The target was a Fibrobacter protein annotated as containing an outer membrane beta-barrel domain. The site lay across the face of several strands and an N-terminal helix, a largely hydrophobic surface with histidines and a tyrosine at one end.

Target sequence: MKLKYFIPIFALATATAANALPFKIAPYGEFGWLWADGDGISDSQIGFEDSDIGLRGQLGAIIRKTVVADLFVQTGIVAGGAFAQYKNKPLVDNHYYLKRGHFGIPLSVGYTFIDKINVQAGTQFNMEHSDTHYVNHEYHAYHAEFDFTAGASYNITENNELGIKLTIRENETALGVSYNYWIF

The starting design was a three-helix minibinder of 71 residues: SLEEALQKLEDFAESDDGDSKESFIEMLEIILEILEELLEEVDGQNEPASIVLKIMIAITKAFKDYFKSSN

Structure prediction before any mutation:
């Protein structure tokens, strides 16, 4: 992934922030489960099977702007991580795991139904560091990666939004619960 | 200024396309400069926006340190 593809996403995010005040802004968090295909680990010397259920979370801040009527665009800055333990073919060592940290810029388009139910789909650009650990070996990698994201959420109140979010990339799927508090 | 910081981002991204620790740290430094310029423009004028920008800055700083401390 080339860093130059990051520019349009970040420019949109910063232009959105610079034009503040027709926006809603909120601290944001999500936490959930992750499933990873073993082929998604870098070209390690040991092949892995698919992971057991792992964990993924991120937190940060988001900005949502209504474009027209109930249609909105959303962006932000988030950071988080993931952990997954892969099954190894011999069951004698359970040190086969992945730890990852990421800094992300989400960008999505969405729609609000009846002022209560939000749906959205988009992408997230990530700068990641991963640490794959097995037996006596440690592998480190830095990757710029895109996620495809889709979510549905409910406005519990004017300020409180609770939802679910699906995050997909090559060899990996995550399903999480999201929450944000609109502070204006 | 914000325009100068945005130009730094564009120039860096066009000249560097590596998946590397150093490239990510430099990108985060530029992003942090941009966020601090935005905060300076809104601080005292829009307190909810200032709070969100402070959160974004804190996260960016924390993750810059995370990359610096990683192998």
């Amino acid at each position: 992934m080339k860093l130059k593809y990051f520019i349009p996403i970040f420019a949109l995010a910063t232009a959105t922030a610079a034009n503040a005040l027709p926006f809603k802004i909120a601290p944001y968090g999500e936490f959930g489960w992750l499933w990873a295909d073993g082929d998604g680990i870098s070209d390690s010397q040991i092949g892995f099977e698919d992971s057991d259920i792992g964990l993924r979370g991120q937190l940060g801040a988001i900005i949502r702007k209504t474009v027209v009527a109930d249609l909105f665009v959303q962006t932000g800055i988030v950071a988080g991580g993931a952990f997954a333990q892969y099954k190894n073919k011999p069951l004698v060592d359970n040190h086969y795991y992945l730890k990852r940290g990421h800094f992300g810029i989400p960008l999505s388009v969405g729609y609000t139904f009846i002022d209560k139910i939000n749906v959205q789909a988009g992408t997230q650009f990530n700068m990641e560091h991963s640490d794959t650990h097995y037996v006596n070996h440690e592998y480190h990698a830095y990757h710029a990666e895109f996620d495809f994201t889709a979510g549905a959420s409910y406005n519990i109140t004017e300020n409180n939004e609770l939802g679910i979010k699906l995050t997909i990339r090559e060899n990996e799927t995550a399903l999480g619960v999201s929450y944000n508090y609109w502070i204006f | 200024s914000l325009e100068e910081a945005l130009q730094k981002l564009e120039d860096f991204a066009e000249s560097d396309d590596g998946d590397s620790k150093e490239s990510f740290i430099e990108m985060l430094e530029i992003i942090l400069e941009i966020l601090e310029e935005l905060l300076e423009e809104v601080d005292g004028q829009n307190e909810p926006a200032s709070i969100v920008l402070k959160i974004m800055i804190a996260i960016t700083k924390a993750f810059k340190d995370y990359f610096k401390s990683s192998n």

Every structure and binding effect here was predicted by computation, with nothing measured in the lab. Each candidate added mutations to the best binder so far, the reference, and was compared with it.

The first candidate, D19N/I51T/L53F, left predicted affinity about where it was. The binder's Asn19 lay against the target's His143 and hydrogen bonded to the Ala144 backbone just as Asp19 had, so that contact apparently needed no charge. Thr51 gave up isoleucine's contact with the target's Ile183, and position 53 stayed off the interface. The starting design remained the reference.

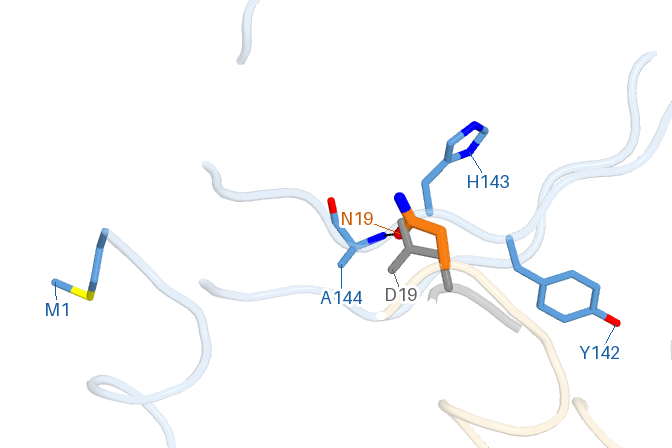
D19N near the target's Tyr142, His143 and Ala144, with the old side chain in gray, the new one in orange and target residues in blue. These views use one predicted model apiece and draw its polar contacts as dashes; the description keeps to bonds found in a majority of the models.

E10I/F24M also made little predicted difference and was not kept. The binder's Phe24 had spread over the target's Met127, Glu128, Tyr142, His143 and Ala144. Methionine lost Glu128 and Ala144 but held the rest, suggesting that a flexible nonpolar chain could cover much of that patch. Ile10, like the glutamate before it, only grazed the target's Ile7.

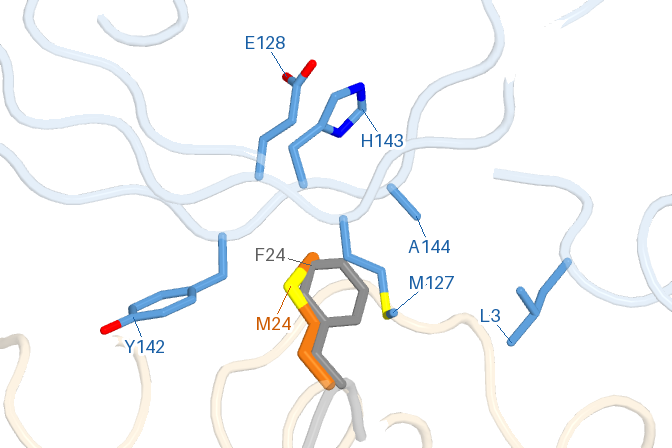
F24M with the target's Met127, Glu128, Tyr142, His143 and Ala144.

With E10I/F63A, predicted affinity rose. The binder's Ile10 now rested against the target's Ile7, a natural hydrophobic pairing. Phe63 had touched the target's Ala79, Gly101, His102 and Phe103, whereas alanine reached only Phe103, but the binder's Ile59 picked up the target's Ile77 and Val78. Removing the ring may have let helix 3 settle better on the strands, though neither mutation was tested alone. This became the reference.

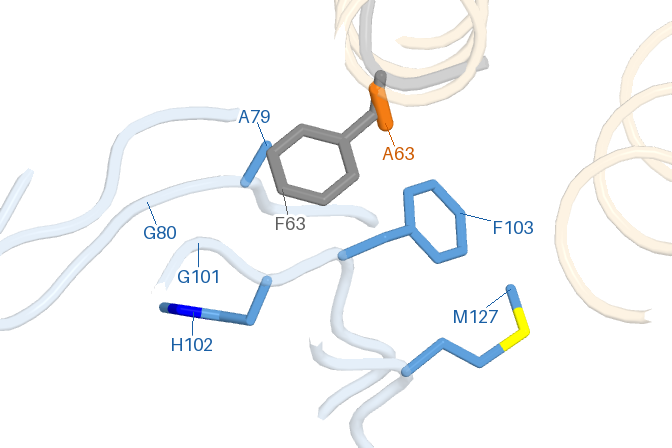
F63A with the target's Ala79, Gly101, His102 and Phe103.

Predicted affinity fell sharply for I55F/F67E, which was discarded. The binder's Phe67 had covered the target's Met127, Glu128 and His129, and glutamate traded all that for a hydrogen bond to Tyr142. A charge was probably a poor substitute for a broad nonpolar ring. Phe55 met the target's Gly60 instead of Ala61, and the binder's Asp19 lost its hold on His143 and Ala144.

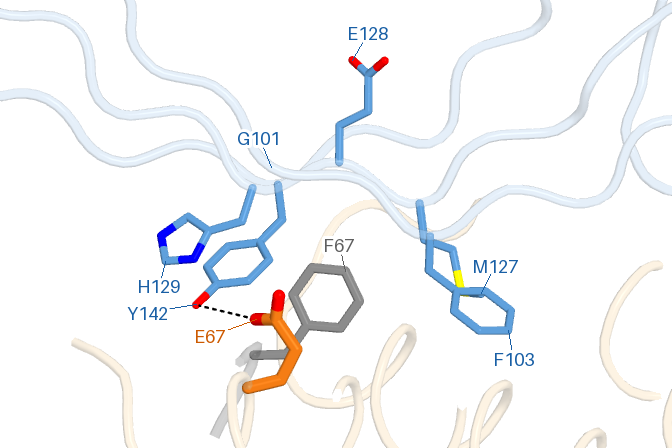
F67E with the target's Met127, Glu128, His129 and Tyr142.

D16H/V52A produced no clear predicted change, so the reference stood. The binder's His16 lost the contact aspartate had made with the target's Leu3, while Ala52 still reached the target's Ile25 as valine had. A methyl group seemed sufficient there.

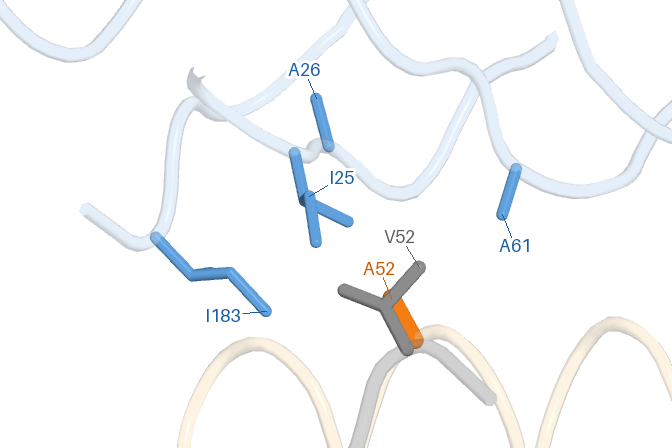
V52A with the target's Ile25, Ala26, Ala61 and Ile183.

G18L/E41Q raised predicted affinity and was carried forward. Gly18, in the binder's first loop, had hardly reached the target's Leu3, and leucine supplied a hydrophobic side chain to lie against it. Elsewhere, the binder's Met27 gained the target's Phe125, and its Phe67 gained Phe103. Position 41 made no lasting target contact either way, so Leu18 was the likelier contributor, although the pair was not separated.

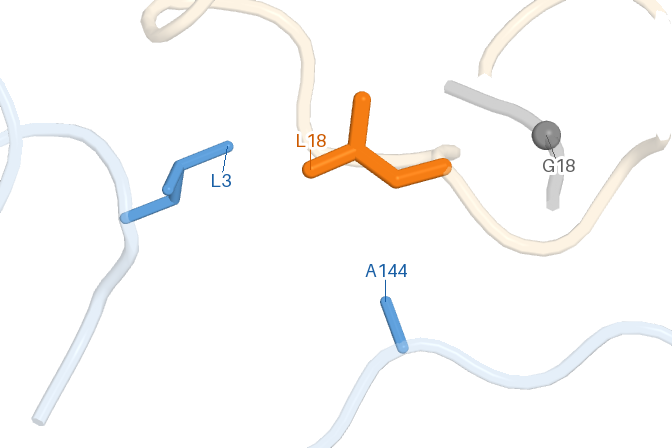
G18L with the target's Leu3 and Ala144.

For D19N/I55M, predicted affinity held level, and neither mutation was retained. The binder's Asn19 again preserved the hydrogen bond to the backbone of the target's Ala144. Met55 extended onto the target's Pro27, Gly60 and Ala61, where isoleucine had only brushed the last two, but the added contact brought no evident benefit.

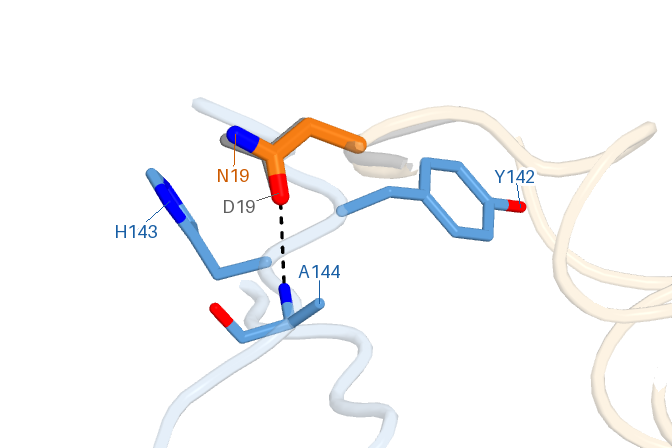
D19N with the target's Tyr142, His143 and Ala144.

I55K/T60I lowered predicted affinity and was dropped. The binder's Lys55 found no stable partner, and Ile60 lost threonine's contact with the target's Phe103. The binder shifted as a whole, its Phe24 leaving the target's His143 and Ala144 and its Leu28 leaving Met127. Either a charge facing nonpolar strands or extra bulk at position 60 could have displaced it.

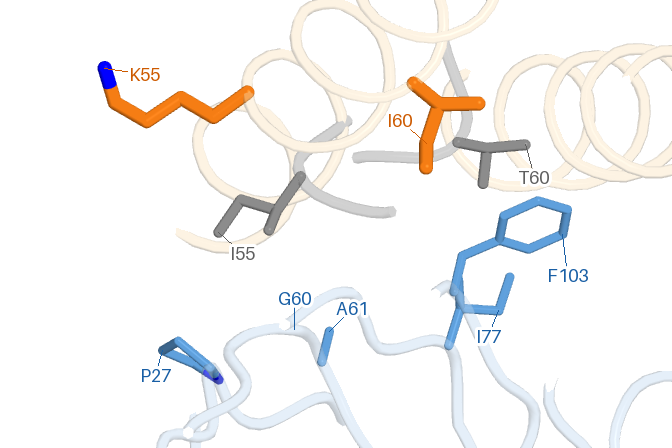
T60I and I55K with the target's Pro27, Gly60, Ala61, Ile77 and Phe103.

A large fall in predicted affinity followed I10M/L28D/A63L, leaving the reference in place. The binder's Leu28 had sat on the target's Phe103 and Met127, while aspartate scarcely reached Phe103. Putting a carboxylate beside such greasy side chains was a plausible cause. Leu63 touched Phe103 as alanine had, and Met10 reached the target's Ala11, but the binder's Tyr66 lost its hydrogen bond to the target's Gly101 backbone.

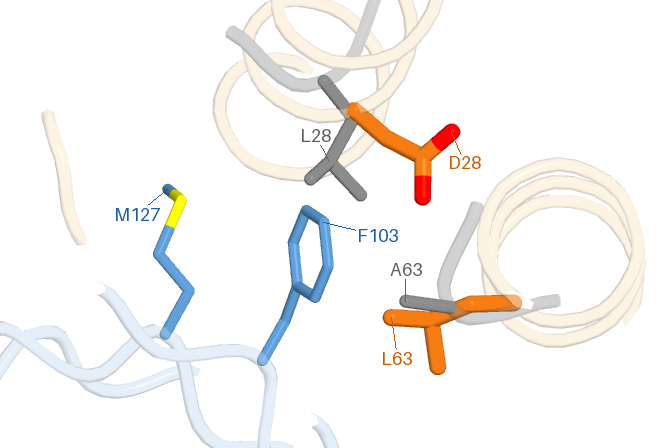
L28D and A63L with the target's Phe103 and Met127.

K21Y/F24Y/Y66L sent predicted affinity far down and was set aside. The binder's Tyr66 had both packed against and hydrogen bonded to the target's Gly101 and His129, and leucine did neither. Tyr24 hydrogen bonded to the backbone of the target's Glu128 and His143 but no longer packed against His143 or Ala144. Tyr21 met the target's Tyr142 as lysine had. The binder's Asp19, Ser70 and Asn71 also lost hydrogen bonds, suggesting that this polar end of the interface had loosened.

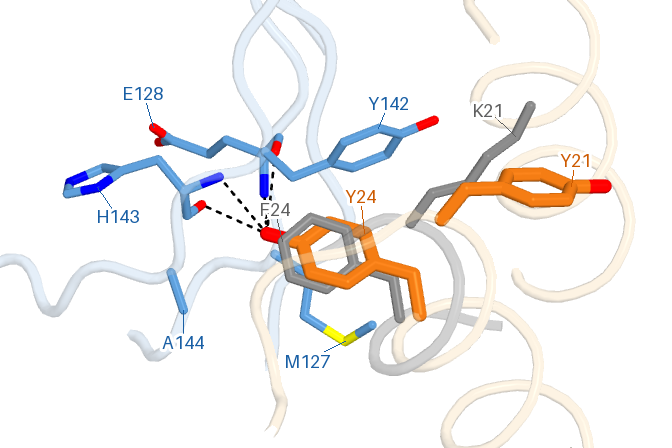
F24Y and K21Y with the target's Met127, Glu128, Tyr142, His143 and Ala144.

With L9F/A13G/F24Y, predicted affinity again fell steeply, and the reference was unchanged. The binder's Phe9 kept leucine's contacts with the target's Ile7 and Phe10, but Gly13, lacking alanine's methyl, largely lost Leu3 and Ile7. Glycine also tends to destabilize helices. Tyr24 hydrogen bonded to the backbone of the target's His143 and Ala144, while the binder's Asp19 lost its own bond to Ala144. The added hydroxyl may have disrupted an existing interaction.

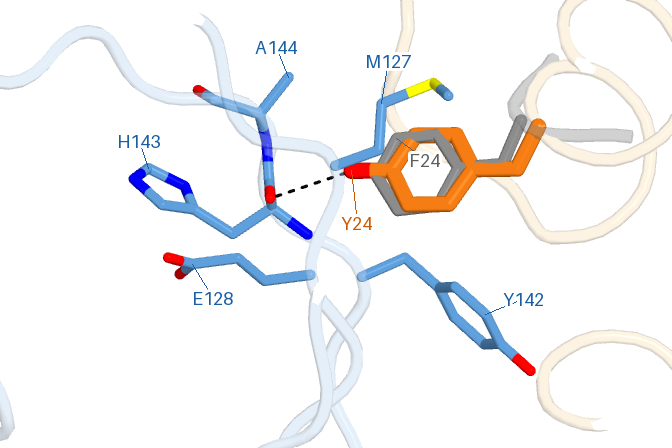
F24Y with the target's Met127, Glu128, Tyr142, His143 and Ala144.

I34Q/T60I caused a large drop in predicted affinity and was rejected. Beforehand, the binder's Thr60 had touched the target's Phe103, and Ile34 had no consistent target contact. The new complex could not be modelled with confidence, so contacts could not explain the result. T60I had now appeared in two weaker predictions, though never alone.

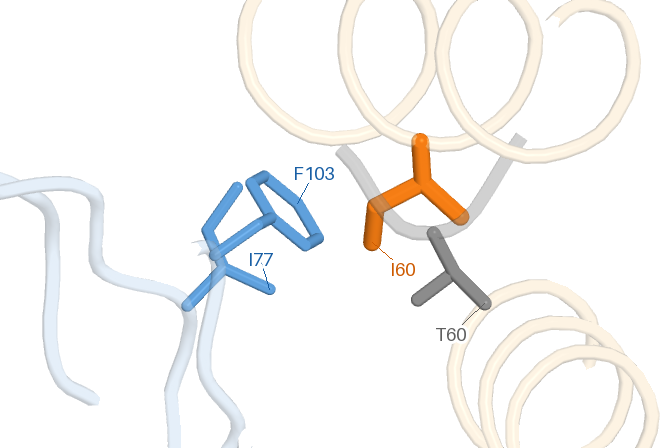
T60I with the target's Ile77 and Phe103.

Predicted affinity rose with E14D/I55M/M56L, which became the reference. The binder's Leu56 kept methionine's contacts with the target's Ala61 and Ile77 and exchanged Ile63 for Gly60, which Met55 also covered. The compact leucine may have suited this shallow surface. Asp14, like glutamate, only skimmed the target's Lys4, but helix 1 gained contacts, with the binder's Leu6 on the target's Ala15 and its Ile10 on Pro8 and Ala11. I55M had earlier been part of a neutral pair, so the gain could have come from the other mutations or the combination.

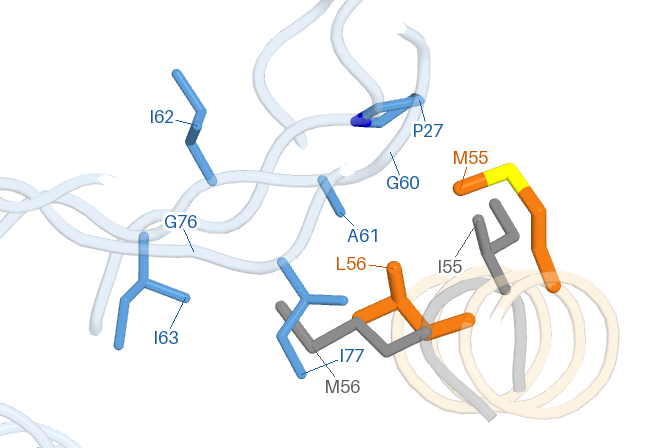
M56L and I55M with the target's Pro27, Gly60, Ala61, Ile63 and Ile77.

E3Q/F24H/L56M made predicted affinity fall and was not adopted. The binder's His24 kept most of phenylalanine's contacts and hydrogen bonded to the backbone of the target's His143, but lost Ala144. As with tyrosine, a more polar ring apparently offered no advantage. Restoring Met56 gave up the target's Gly60 and Ile77 for Ile63, which may also have hurt. Position 3 remained clear of the target.

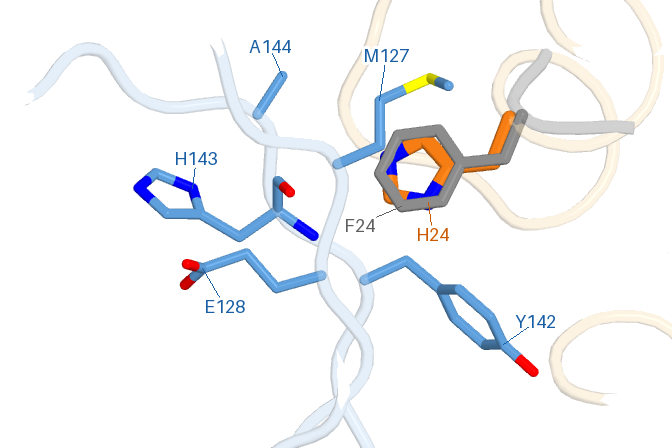
F24H with the target's Met127, Glu128, Tyr142, His143 and Ala144.

L56V/F67Y left predicted affinity essentially unchanged and did not replace the reference. The binder's Val56 lost the target's Gly60 but held Ala61 and Ile77. Tyr67 stayed on the target's Met127 and His129, swapped Glu128 for Phe103, and hydrogen bonded to the backbone of Phe103 and Met127. Unlike glutamate, it preserved the ring, which probably explained why it was tolerated.

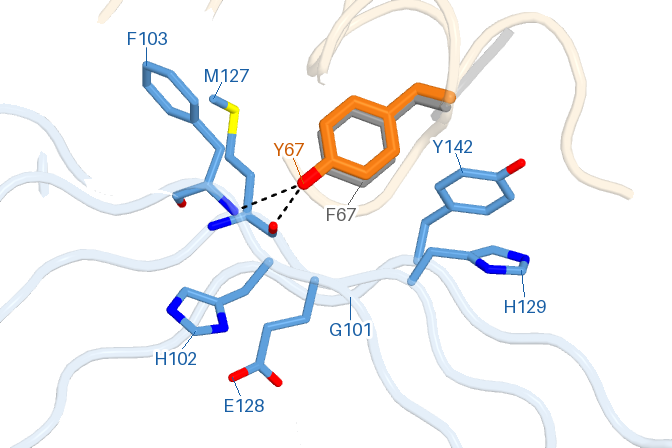
F67Y with the target's Phe103, Met127, Glu128 and His129.

The best design overall carried E10I/E14D/G18L/E41Q/I55M/M56L/F63A. Its predicted affinity was far above that of the start, and its interface was modelled with confidence.

Final sequence: SLEEALQKLIDFADSDDLDSKESFIEMLEIILEILEELLEQVDGQNEPASIVLKMLIAITKAAKDYFKSSN

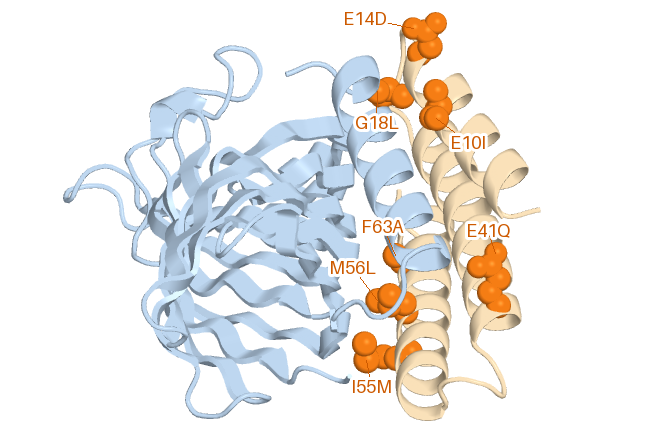
The whole final complex, with the target in pale blue, the binder in pale orange and side chains that differ from the start as orange spheres.

For this target, the predictions favored broad nonpolar coverage with hydrogen bonds at one end. The target's N-terminal helix suited hydrophobic residues at binder positions 6, 9, 10, 13 and 18. Its strands, around Ala61, Ile77, Phe103 and Met127, suited leucine at binder position 28, leucine or valine at 56, threonine at 60 and a small alanine at 63. Around the target's His129 and Tyr142 to Ala144, the favored binder residues were phenylalanine at 24 (methionine was tolerated), tyrosine at 66, phenylalanine or tyrosine at 67, and aspartate or asparagine at 19.

The predictions disfavored binders with charges at 28, 55 or 67, polar rings at 24, isoleucine at 60, glycine at 13 or leucine at 66. Each came with other mutations, so these were cautions rather than isolated effects. New hydrogen bonds did not raise predicted affinity when they came at the expense of existing packing.